# Nanobody variants against bacterial ferrous iron transport protein A

Target, ferrous iron transport protein A: MSRYRYFPLISAPPERKLRIVEVLGGHGLRKRLFDLGFHKGDEIILDARGLLRGPILVRSVSSDTVVAIGRGIAQKIMVEIISDEE

Starting nanobody: QVQLVESGGGSVQAGGSLRLSCAASGSIDSFFVMGWFRQAPGKEREGVAALIVVSGYRYYANSVKGRFTVSLDNAKNTVYLQMNSLKPEDTALYYCAAAVGLVVNLNSAGSYAYWGQGTQVTVSA

In silico complex, binder last:
Amino acid sequence: MSRYRYFPLISAPPERKLRIVEVLGGHGLRKRLFDLGFHKGDEIILDARGLLRGPILVRSVSSDTVVAIGRGIAQKIMVEIISDEE
Amino acid sequence: QVQLVESGGGSVQAGGSLRLSCAASGSIDSFFVMGWFRQAPGKEREGVAALIVVSGYRYYANSVKGRFTVSLDNAKNTVYLQMNSLKPEDTALYYCAAAVGLVVNLNSAGSYAYWGQGTQVTVSA
Repeated sequence: MSRYRYFPLISAPPERKLRIVEVLGGHGLRKRLFDLGFHKGDEIILDARGLLRGPILVRSVSSDTVVAIGRGIAQKIMVEIISDEE
Repeated sequence: QVQLVESGGGSVQAGGSLRLSCAASGSIDSFFVMGWFRQAPGKEREGVAALIVVSGYRYYANSVKGRFTVSLDNAKNTVYLQMNSLKPEDTALYYCAAAVGLVVNLNSAGSYAYWGQGTQVTVSA
């Protein structure tokens, strides 16, 4: 692992607040994620119920949205863990 | 090419139950997510429930949580919506929808590629 704190969404701990740092991949993927409200800087939570098999589930911290994401795509979304809040 | 056909709508009194069915013409295993939406007169279509086909994860809108259950019968190629404790505000045209893409907002109609014709549910006071 490099000196950076960020890593792919698929490797993130579940039920922790995460921030989207970067979306790797082509313009089509970035646009689909952008249109769904997934931007650099957004805060999300990886849902534990999807971790073993199948797509992963991501909840927005600020809204009621739940997004199902295929695992290959989740490898292209880079996140960081948000430290304990004030 | 893919056809979704809803059935099971009707009229009931408040507190009653109905079970909606959505039969798919193609293999349901080809879909990433199956969803139920509804639209009342003068209102926008809203998400009600969704099921991720491969994992069995079930999503519900807050307004129906604890009253509605979505389920799948793979052998019959059919998705169900069991609606209990129905209220007049549940009156709407109910649609079955399917998504094939691998990034799906479960509550957003724009994520779903295939739609049924709708079945009417009417709940009287």

The site centred on a target strand, V66 to I69, flanked by helical residues R32, L33, L36 and I73 and by a patch around R49, P55 and L57. The nanobody laid CDR3 along this strand, with L102, V104 and L106 making main-chain hydrogen bonds to target G70, A68 and V66. CDR2 covered the patch, and F32 of CDR1 rested on target P55, A68 and I69.

All structures and binding effects here were computed, and would need confirming by experiment. Residues are numbered sequentially along each chain, without an antibody scheme. Each variant was built on the best design so far, the incumbent.

Variant 1. I52V/Y57L/N105T altered CDR2, where I52 touched target P55, L57 and A68 and Y57 touched target R49 and L57, and CDR3, where N105 lay on target V67. With these in place, the target was predicted to be engaged about as well as by the starting design, which stayed. V52 kept only target P55, the new leucine spread onto target A48, G50 and I56, and T105 added target T65. Gains and losses may have cancelled.

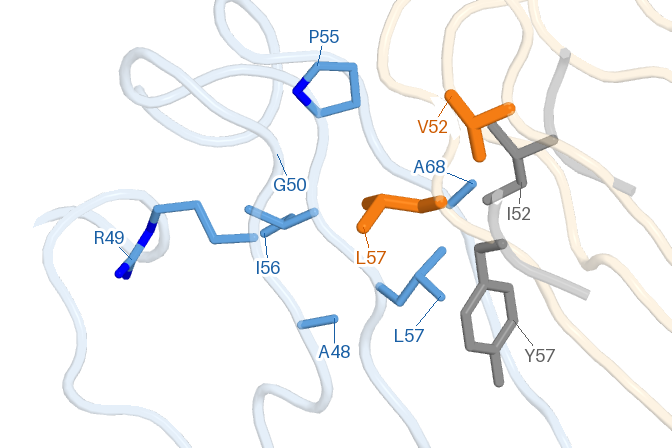
Y57L and I52V near target R49, P55 and L57, with old side chains gray, new ones orange and target residues blue. Each close-up shows one of several predicted models, with close polar atoms joined by dashes; a bond that most other predictions lack is treated as absent in the text.

Variant 2. Y59N/N105M/L106R replaced three residues facing the target strand: Y59 grazed its V66, N105 met its V67, and L106 sat against its V66. Placed in the incumbent, they shifted predicted binding very unfavorably. No reliable pose emerged, though putting a charge against a nonpolar valine was a plausible cost.

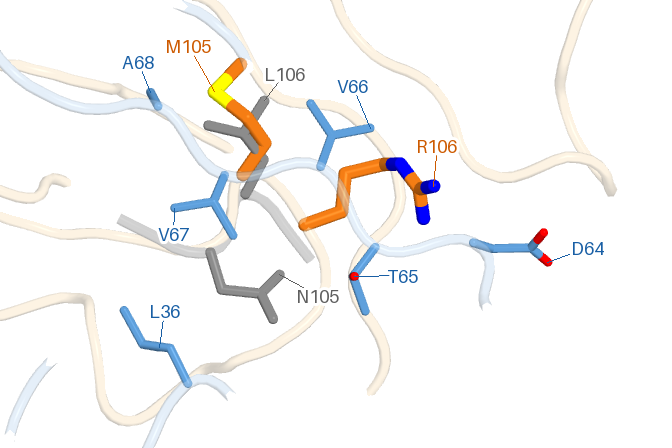
N105M and L106R laid onto the earlier design's pose, near target T65, V66 and V67.

Variant 3. N105A alone trimmed the CDR3 asparagine that lay on target V67. With it installed, the nanobody was predicted to be a superior binder, and it became the incumbent. The alanine only brushed target L36, T65, V66 and V67, so the gain probably came from removing a polar amide from largely nonpolar surroundings.

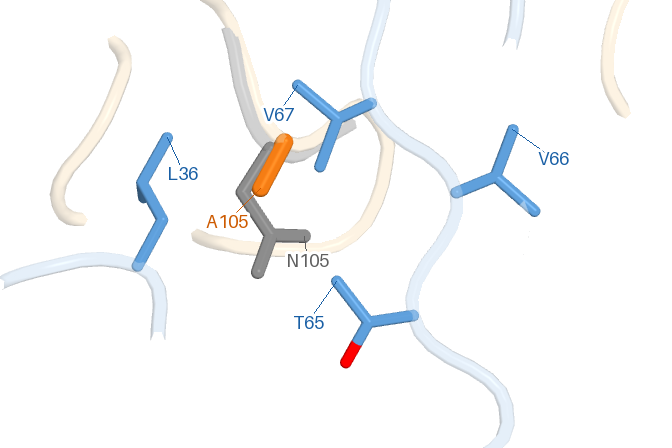
N105A beside target L36, T65, V66 and V67.

Variant 4. I52V/L102Q shortened I52, then on target P55 and A68, and replaced the CDR3 leucine touching target I73. With both included, the nanobody was expected to outbind the incumbent, and both were kept. Q102 retained the main-chain bond to target G70 and settled against that glycine, while V52 touched only target P55. Glutamine may suit this spot better, but the contacts did not clearly explain the gain.

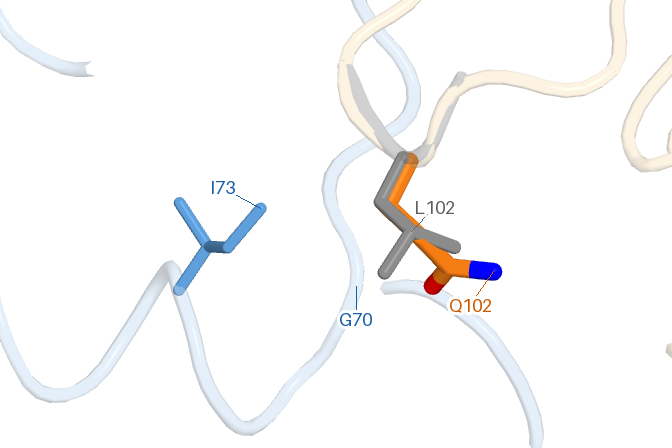
L102Q beside target G70 and I73.

Variant 5. R58T changed a CDR2 arginine that had no persistent contact with the target. Predicted binding afterwards was on par with that of the incumbent, which stayed. Threonine made no lasting contact either, suggesting that this side chain mattered little.

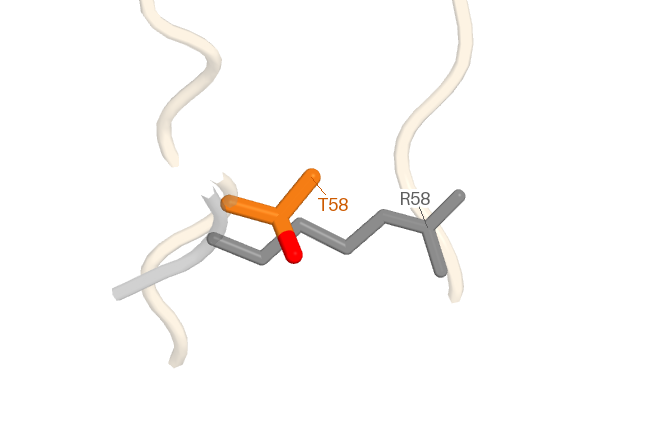
R58T, with no target residue near enough to draw.

Variant 6. G101D put an acid in place of a CDR3 glycine that did not steadily touch the target. Under this replacement, computed binding was essentially unaffected, and glycine stayed. The aspartate only just reached target R32, apparently to no benefit.

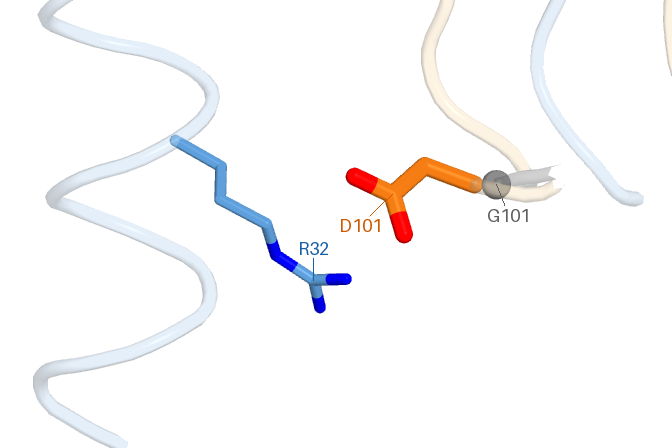
G101D near target R32.

Variant 7. S55N/Y57L/V103L worked on both flanks. S55 had skimmed target R53, G54 and P55, and Y57 lay on target R49 and L57. V103 touched target L33, L36 and I73, its backbone bonded to target R32. With the three in place, the modelled target was engaged better, and this became the incumbent. N55 hydrogen-bonded to the backbone of target R53 and P55, binder L57 added target G50, and the R58 backbone gained a bond to target R49. L103 nestled among target R32, L33, L36 and I69. Better loop anchoring and closer nonpolar packing could both have helped, but no replacement was isolated.

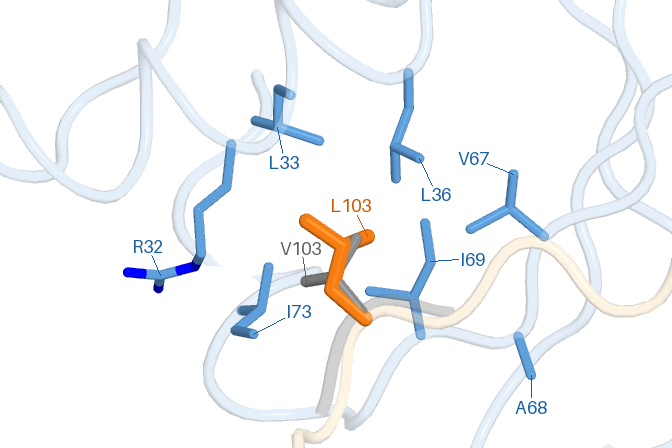
V103L among target R32, L33, L36, I69 and I73.

Variant 8. V54L/L106E enlarged a CDR2 valine on target P55 and put a charge where L106 covered target V66 and A68. In the incumbent, the pair shifted predicted binding sharply for the worse. L54 still met target P55, and E106 kept its main-chain bond but lost the packing against target V66. Holding a carboxylate on a nonpolar surface was the likelier penalty.

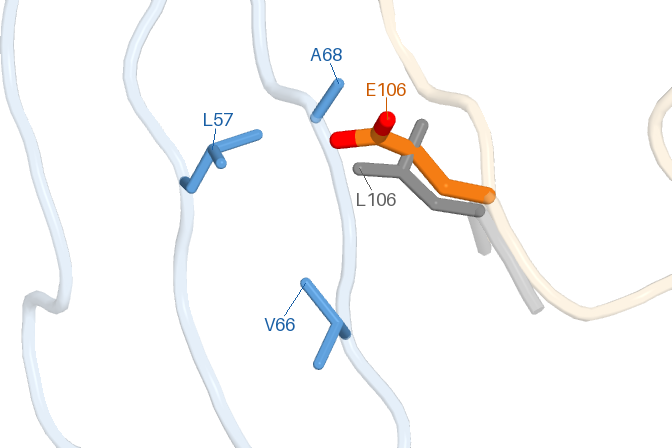
L106E against target L57, V66 and A68.

Variant 9. Q102E/A105W/L106W changed CDR3 where Q102 met target G70, A105 brushed the strand and target L36, and L106 covered target V66 and A68. With these installed, the nanobody was predicted to be a far inferior binder. It could not be placed with confidence. Two adjacent tryptophans may have been too bulky to let the backbones pair.

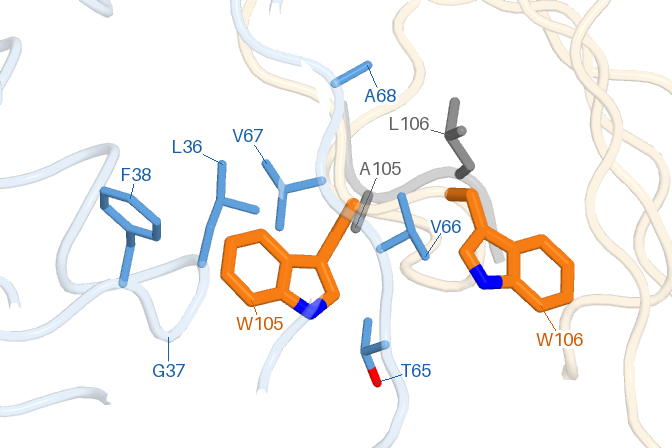
A105W and L106W with target L36, F38, V66 and V67.

Variant 10. R58Y/L103S/N107L replaced R58, whose backbone bonded to target R49; L103, lodged against the target helix; and N107, which bonded to the backbone of target D64 and V66. With all three included, the nanobody was expected to track the incumbent closely, and they were not kept. Y58 preserved the backbone bond, but S103 made only glancing contacts and L107 none that lasted. The contacts did not explain why these losses cost so little.

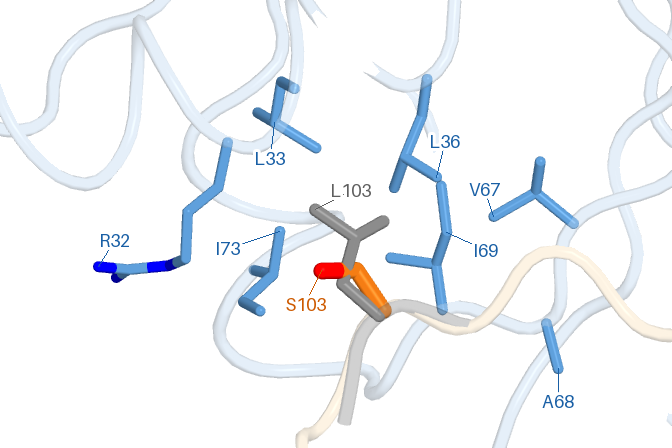
L103S among target R32, L33, L36 and I69.

Variant 11. N55G/A105Y removed the side chain bonded to target R53 and P55 and enlarged the alanine beside target V67. Predicted binding afterwards was worse than the incumbent's. Y105 reached target L36, F38 and V67 and bonded to the target's L36 backbone, but G55 lost hold, as did binder V54 and R58. The tyrosine's new contacts apparently could not offset a loosened CDR2, or its bulk carried a cost too.

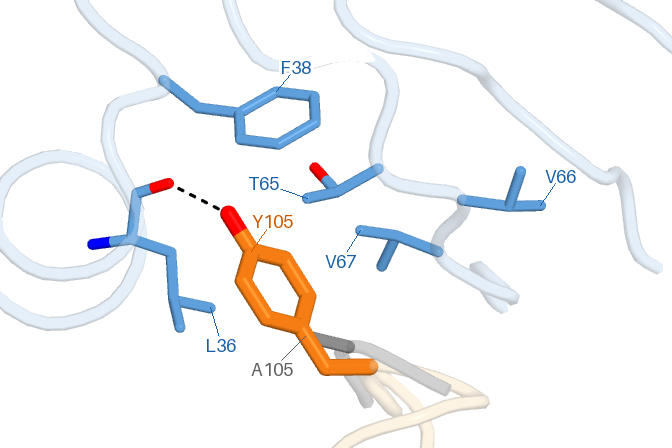
A105Y beside target L36, F38 and V67.

Variant 12. L57K/L103R put positive charges in place of two leucines, one on target R49, G50 and L57, the other on target R32, L33, L36 and I69. Under this pair, computed binding was much worse. The pose shifted, with K57 forming salt bridges to target E15 and D47 and R103 moving to target L36, T65 and V67, while F32, V52 and N55 lost contacts. Both original sites combine nonpolar surface with an arginine, which probably made cations unwelcome.

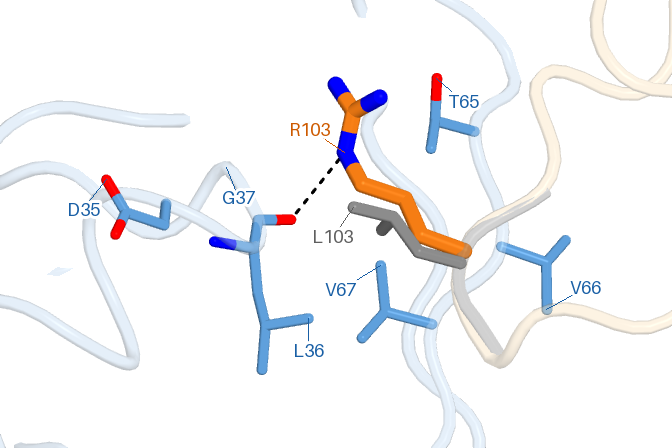
L103R near target L36, T65 and V67, with the old binder laid onto the new pose.

Variant 13. F32L/R58Q/V104W altered the CDR1 ring on target P55, A68 and I69, along with R58 and V104, whose backbones bonded to target R49 and A68 respectively. With these in place, the target was predicted to be engaged far less well. There was no trustworthy pose to inspect. Losing the ring or crowding the strand with tryptophan could each have been responsible.

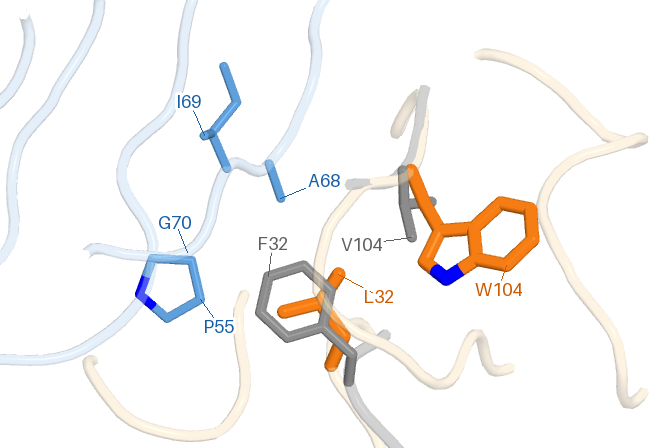
F32L and V104W with target P55, A68, I69 and G70.

Variant 14. G101D returned on the newer incumbent, where the glycine still had no stable contact. It left predicted binding about where it was and was again dropped. This time D101 formed a salt bridge with target R32, which perhaps only repaid the cost of taking water from the two charges.

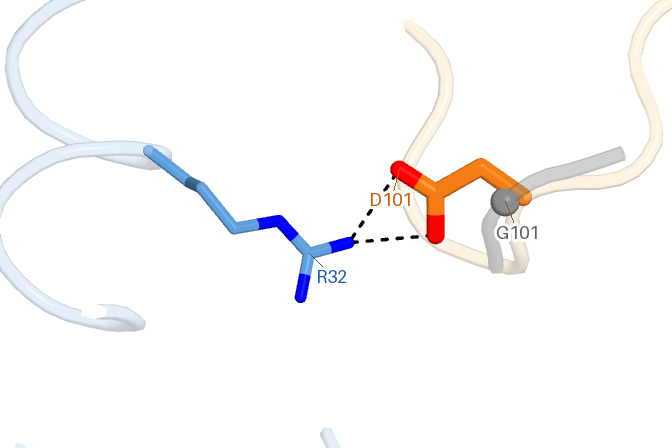
G101D beside target R32.

Variant 15. V52Y/L57F brought two rings into CDR2, where V52 touched target P55 and the leucine touched target R49, G50 and L57. With them installed, the modelled nanobody proved a much inferior binder. Y52 added target L57 and A68, but V54 left target P55, and the hydrogen bonds from N55 to target P55 and from R58 to target R49 vanished. Since earlier incumbents had carried a ring at 57, the tyrosine at 52 was the likelier wedge.

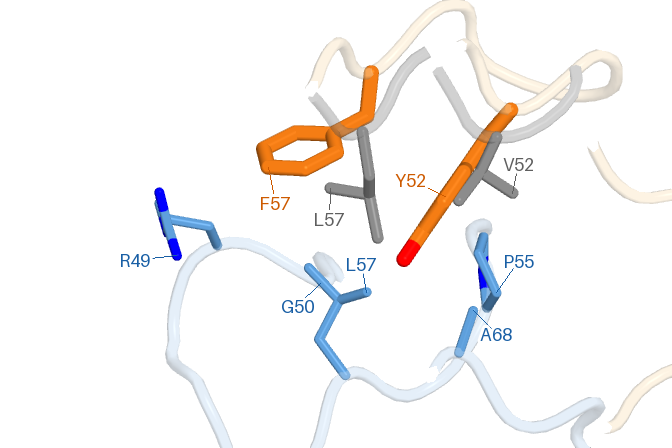
L57F and V52Y near target R49, P55, L57 and A68.

Variant 16. V104F alone enlarged the CDR3 valine whose main chain paired with target A68. With it included, the nanobody was expected to underperform the incumbent by a wide margin. The pairing survived, but F32 lost target I69 and R58 lost its bond to target R49. The ring probably lacked room and disturbed the seating of the other loops.

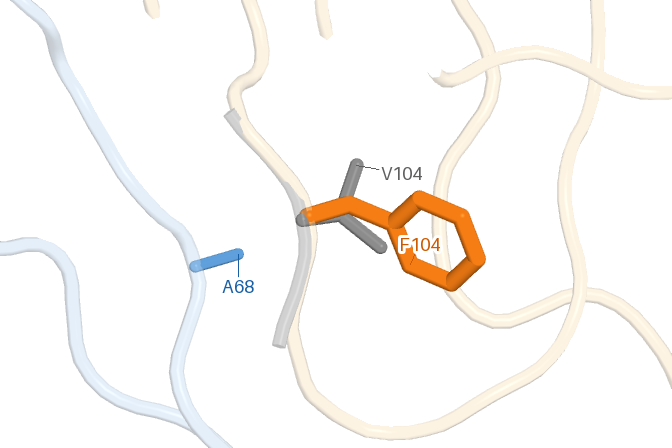
V104F beside target A68.

Variant 17. V33F/L103T enlarged a CDR1 valine that grazed target A68 and shortened the leucine against the target helix. Predicted binding afterwards was far below the incumbent's. F33 took up target P55 and A68, while F32 lost target A68 and I69. T103 touched target I69 and bonded to the backbone of target G70. Because serine at 103 had been tolerated in variant 10, displacement of F32 seemed the better explanation.

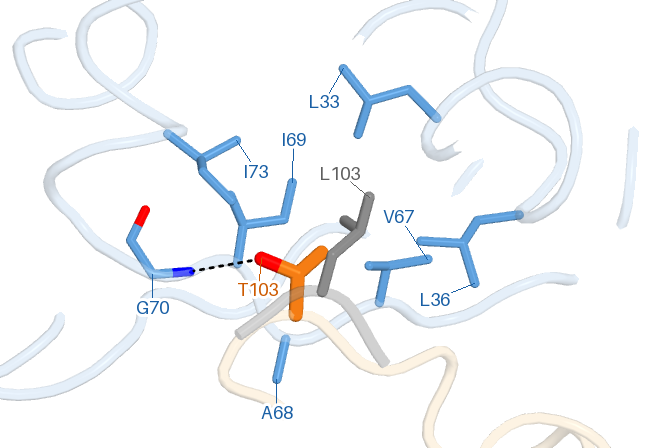
L103T among target L33, L36, I69 and G70.

Variant 18. V54E/R58T/Q102D changed V54 on target P55, R58 with its backbone bond to target R49, and Q102 on target G70. Under these replacements, computed binding was better, and this became the incumbent. E54 and T58 preserved the old contacts, while D102 kept its main-chain bond, touched target I73 and formed a salt bridge with target R32. That bridge, or a more negative binder facing target R32, R49 and R53, may have helped. Neither was isolated, and bridging from 101 had gained nothing.

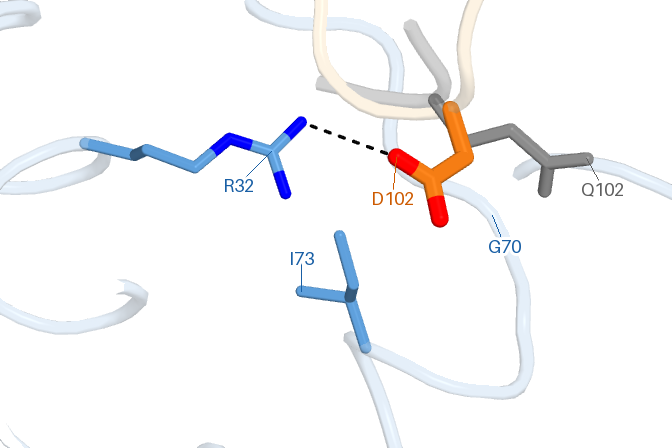
Q102D with target R32, G70 and I73.

Variant 19. V52A/L106N/N107K replaced V52 on target P55, L106 on target V66 and A68, and N107, bonded to the backbone of target D64 and V66. With these in place, the target was predicted to be engaged far more weakly. A52 still met target P55. N106 added a bond to the target's V66 backbone but lost target A68, and K107 traded the asparagine's bonds for a salt bridge to target D64. As in variant 8, losing nonpolar cover at 106 was a likely cause.

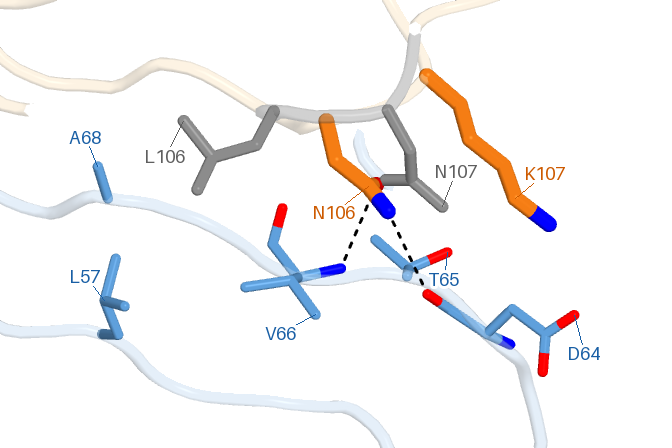
L106N and N107K near target D64, V66 and A68.

The best design was variant 18, predicted to bind far better than the start and with a confidently modelled interface. It carried I52V/V54E/S55N/Y57L/R58T/L102D/V103L/N105A.

Final nanobody: QVQLVESGGGSVQAGGSLRLSCAASGSIDSFFVMGWFRQAPGKEREGVAALVVENGLTYYANSVKGRFTVSLDNAKNTVYLQMNSLKPEDTALYYCAAAVGDLVALNSAGSYAYWGQGTQVTVSA

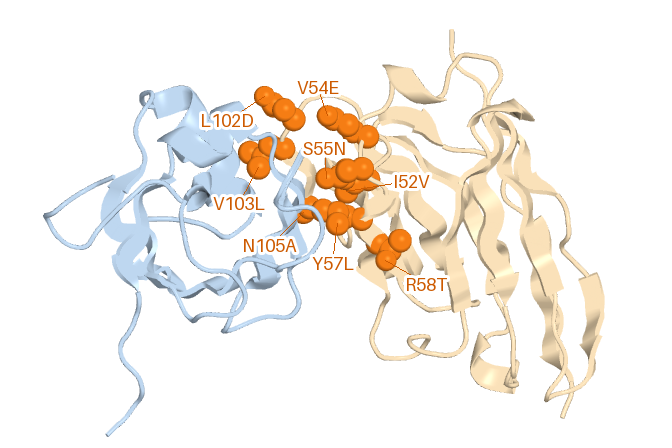
The final complex, with the target pale blue, the binder pale orange and side chains that differ from the start as orange spheres.

The predictions favored a binder that paired its CDR3 backbone at 102, 104 and 106 with target G70, A68 and V66. Along that stretch they preferred alanine at 105 to asparagine, and valine at 104 to phenylalanine, the two preferences shown by single replacements. They also favored leucine at 106, since every variant that replaced it fared far worse, though always alongside other changes. Aspartate at 102 and leucine at 103 suited the helical flank, although 103 tolerated serine in one combination.

Around target P55, the favored arrangement was phenylalanine at binder position 32, a compact aliphatic residue at 52, asparagine at 55 to bond the target backbone, and leucine at 57. Position 54 accepted an acid, and 58, which bonded through its backbone, was permissive. The predictions argued against aromatic bulk at 33, 52, 104 and 105, polar or charged residues at 106, and positive charge at 57 and 103, even where these made new contacts.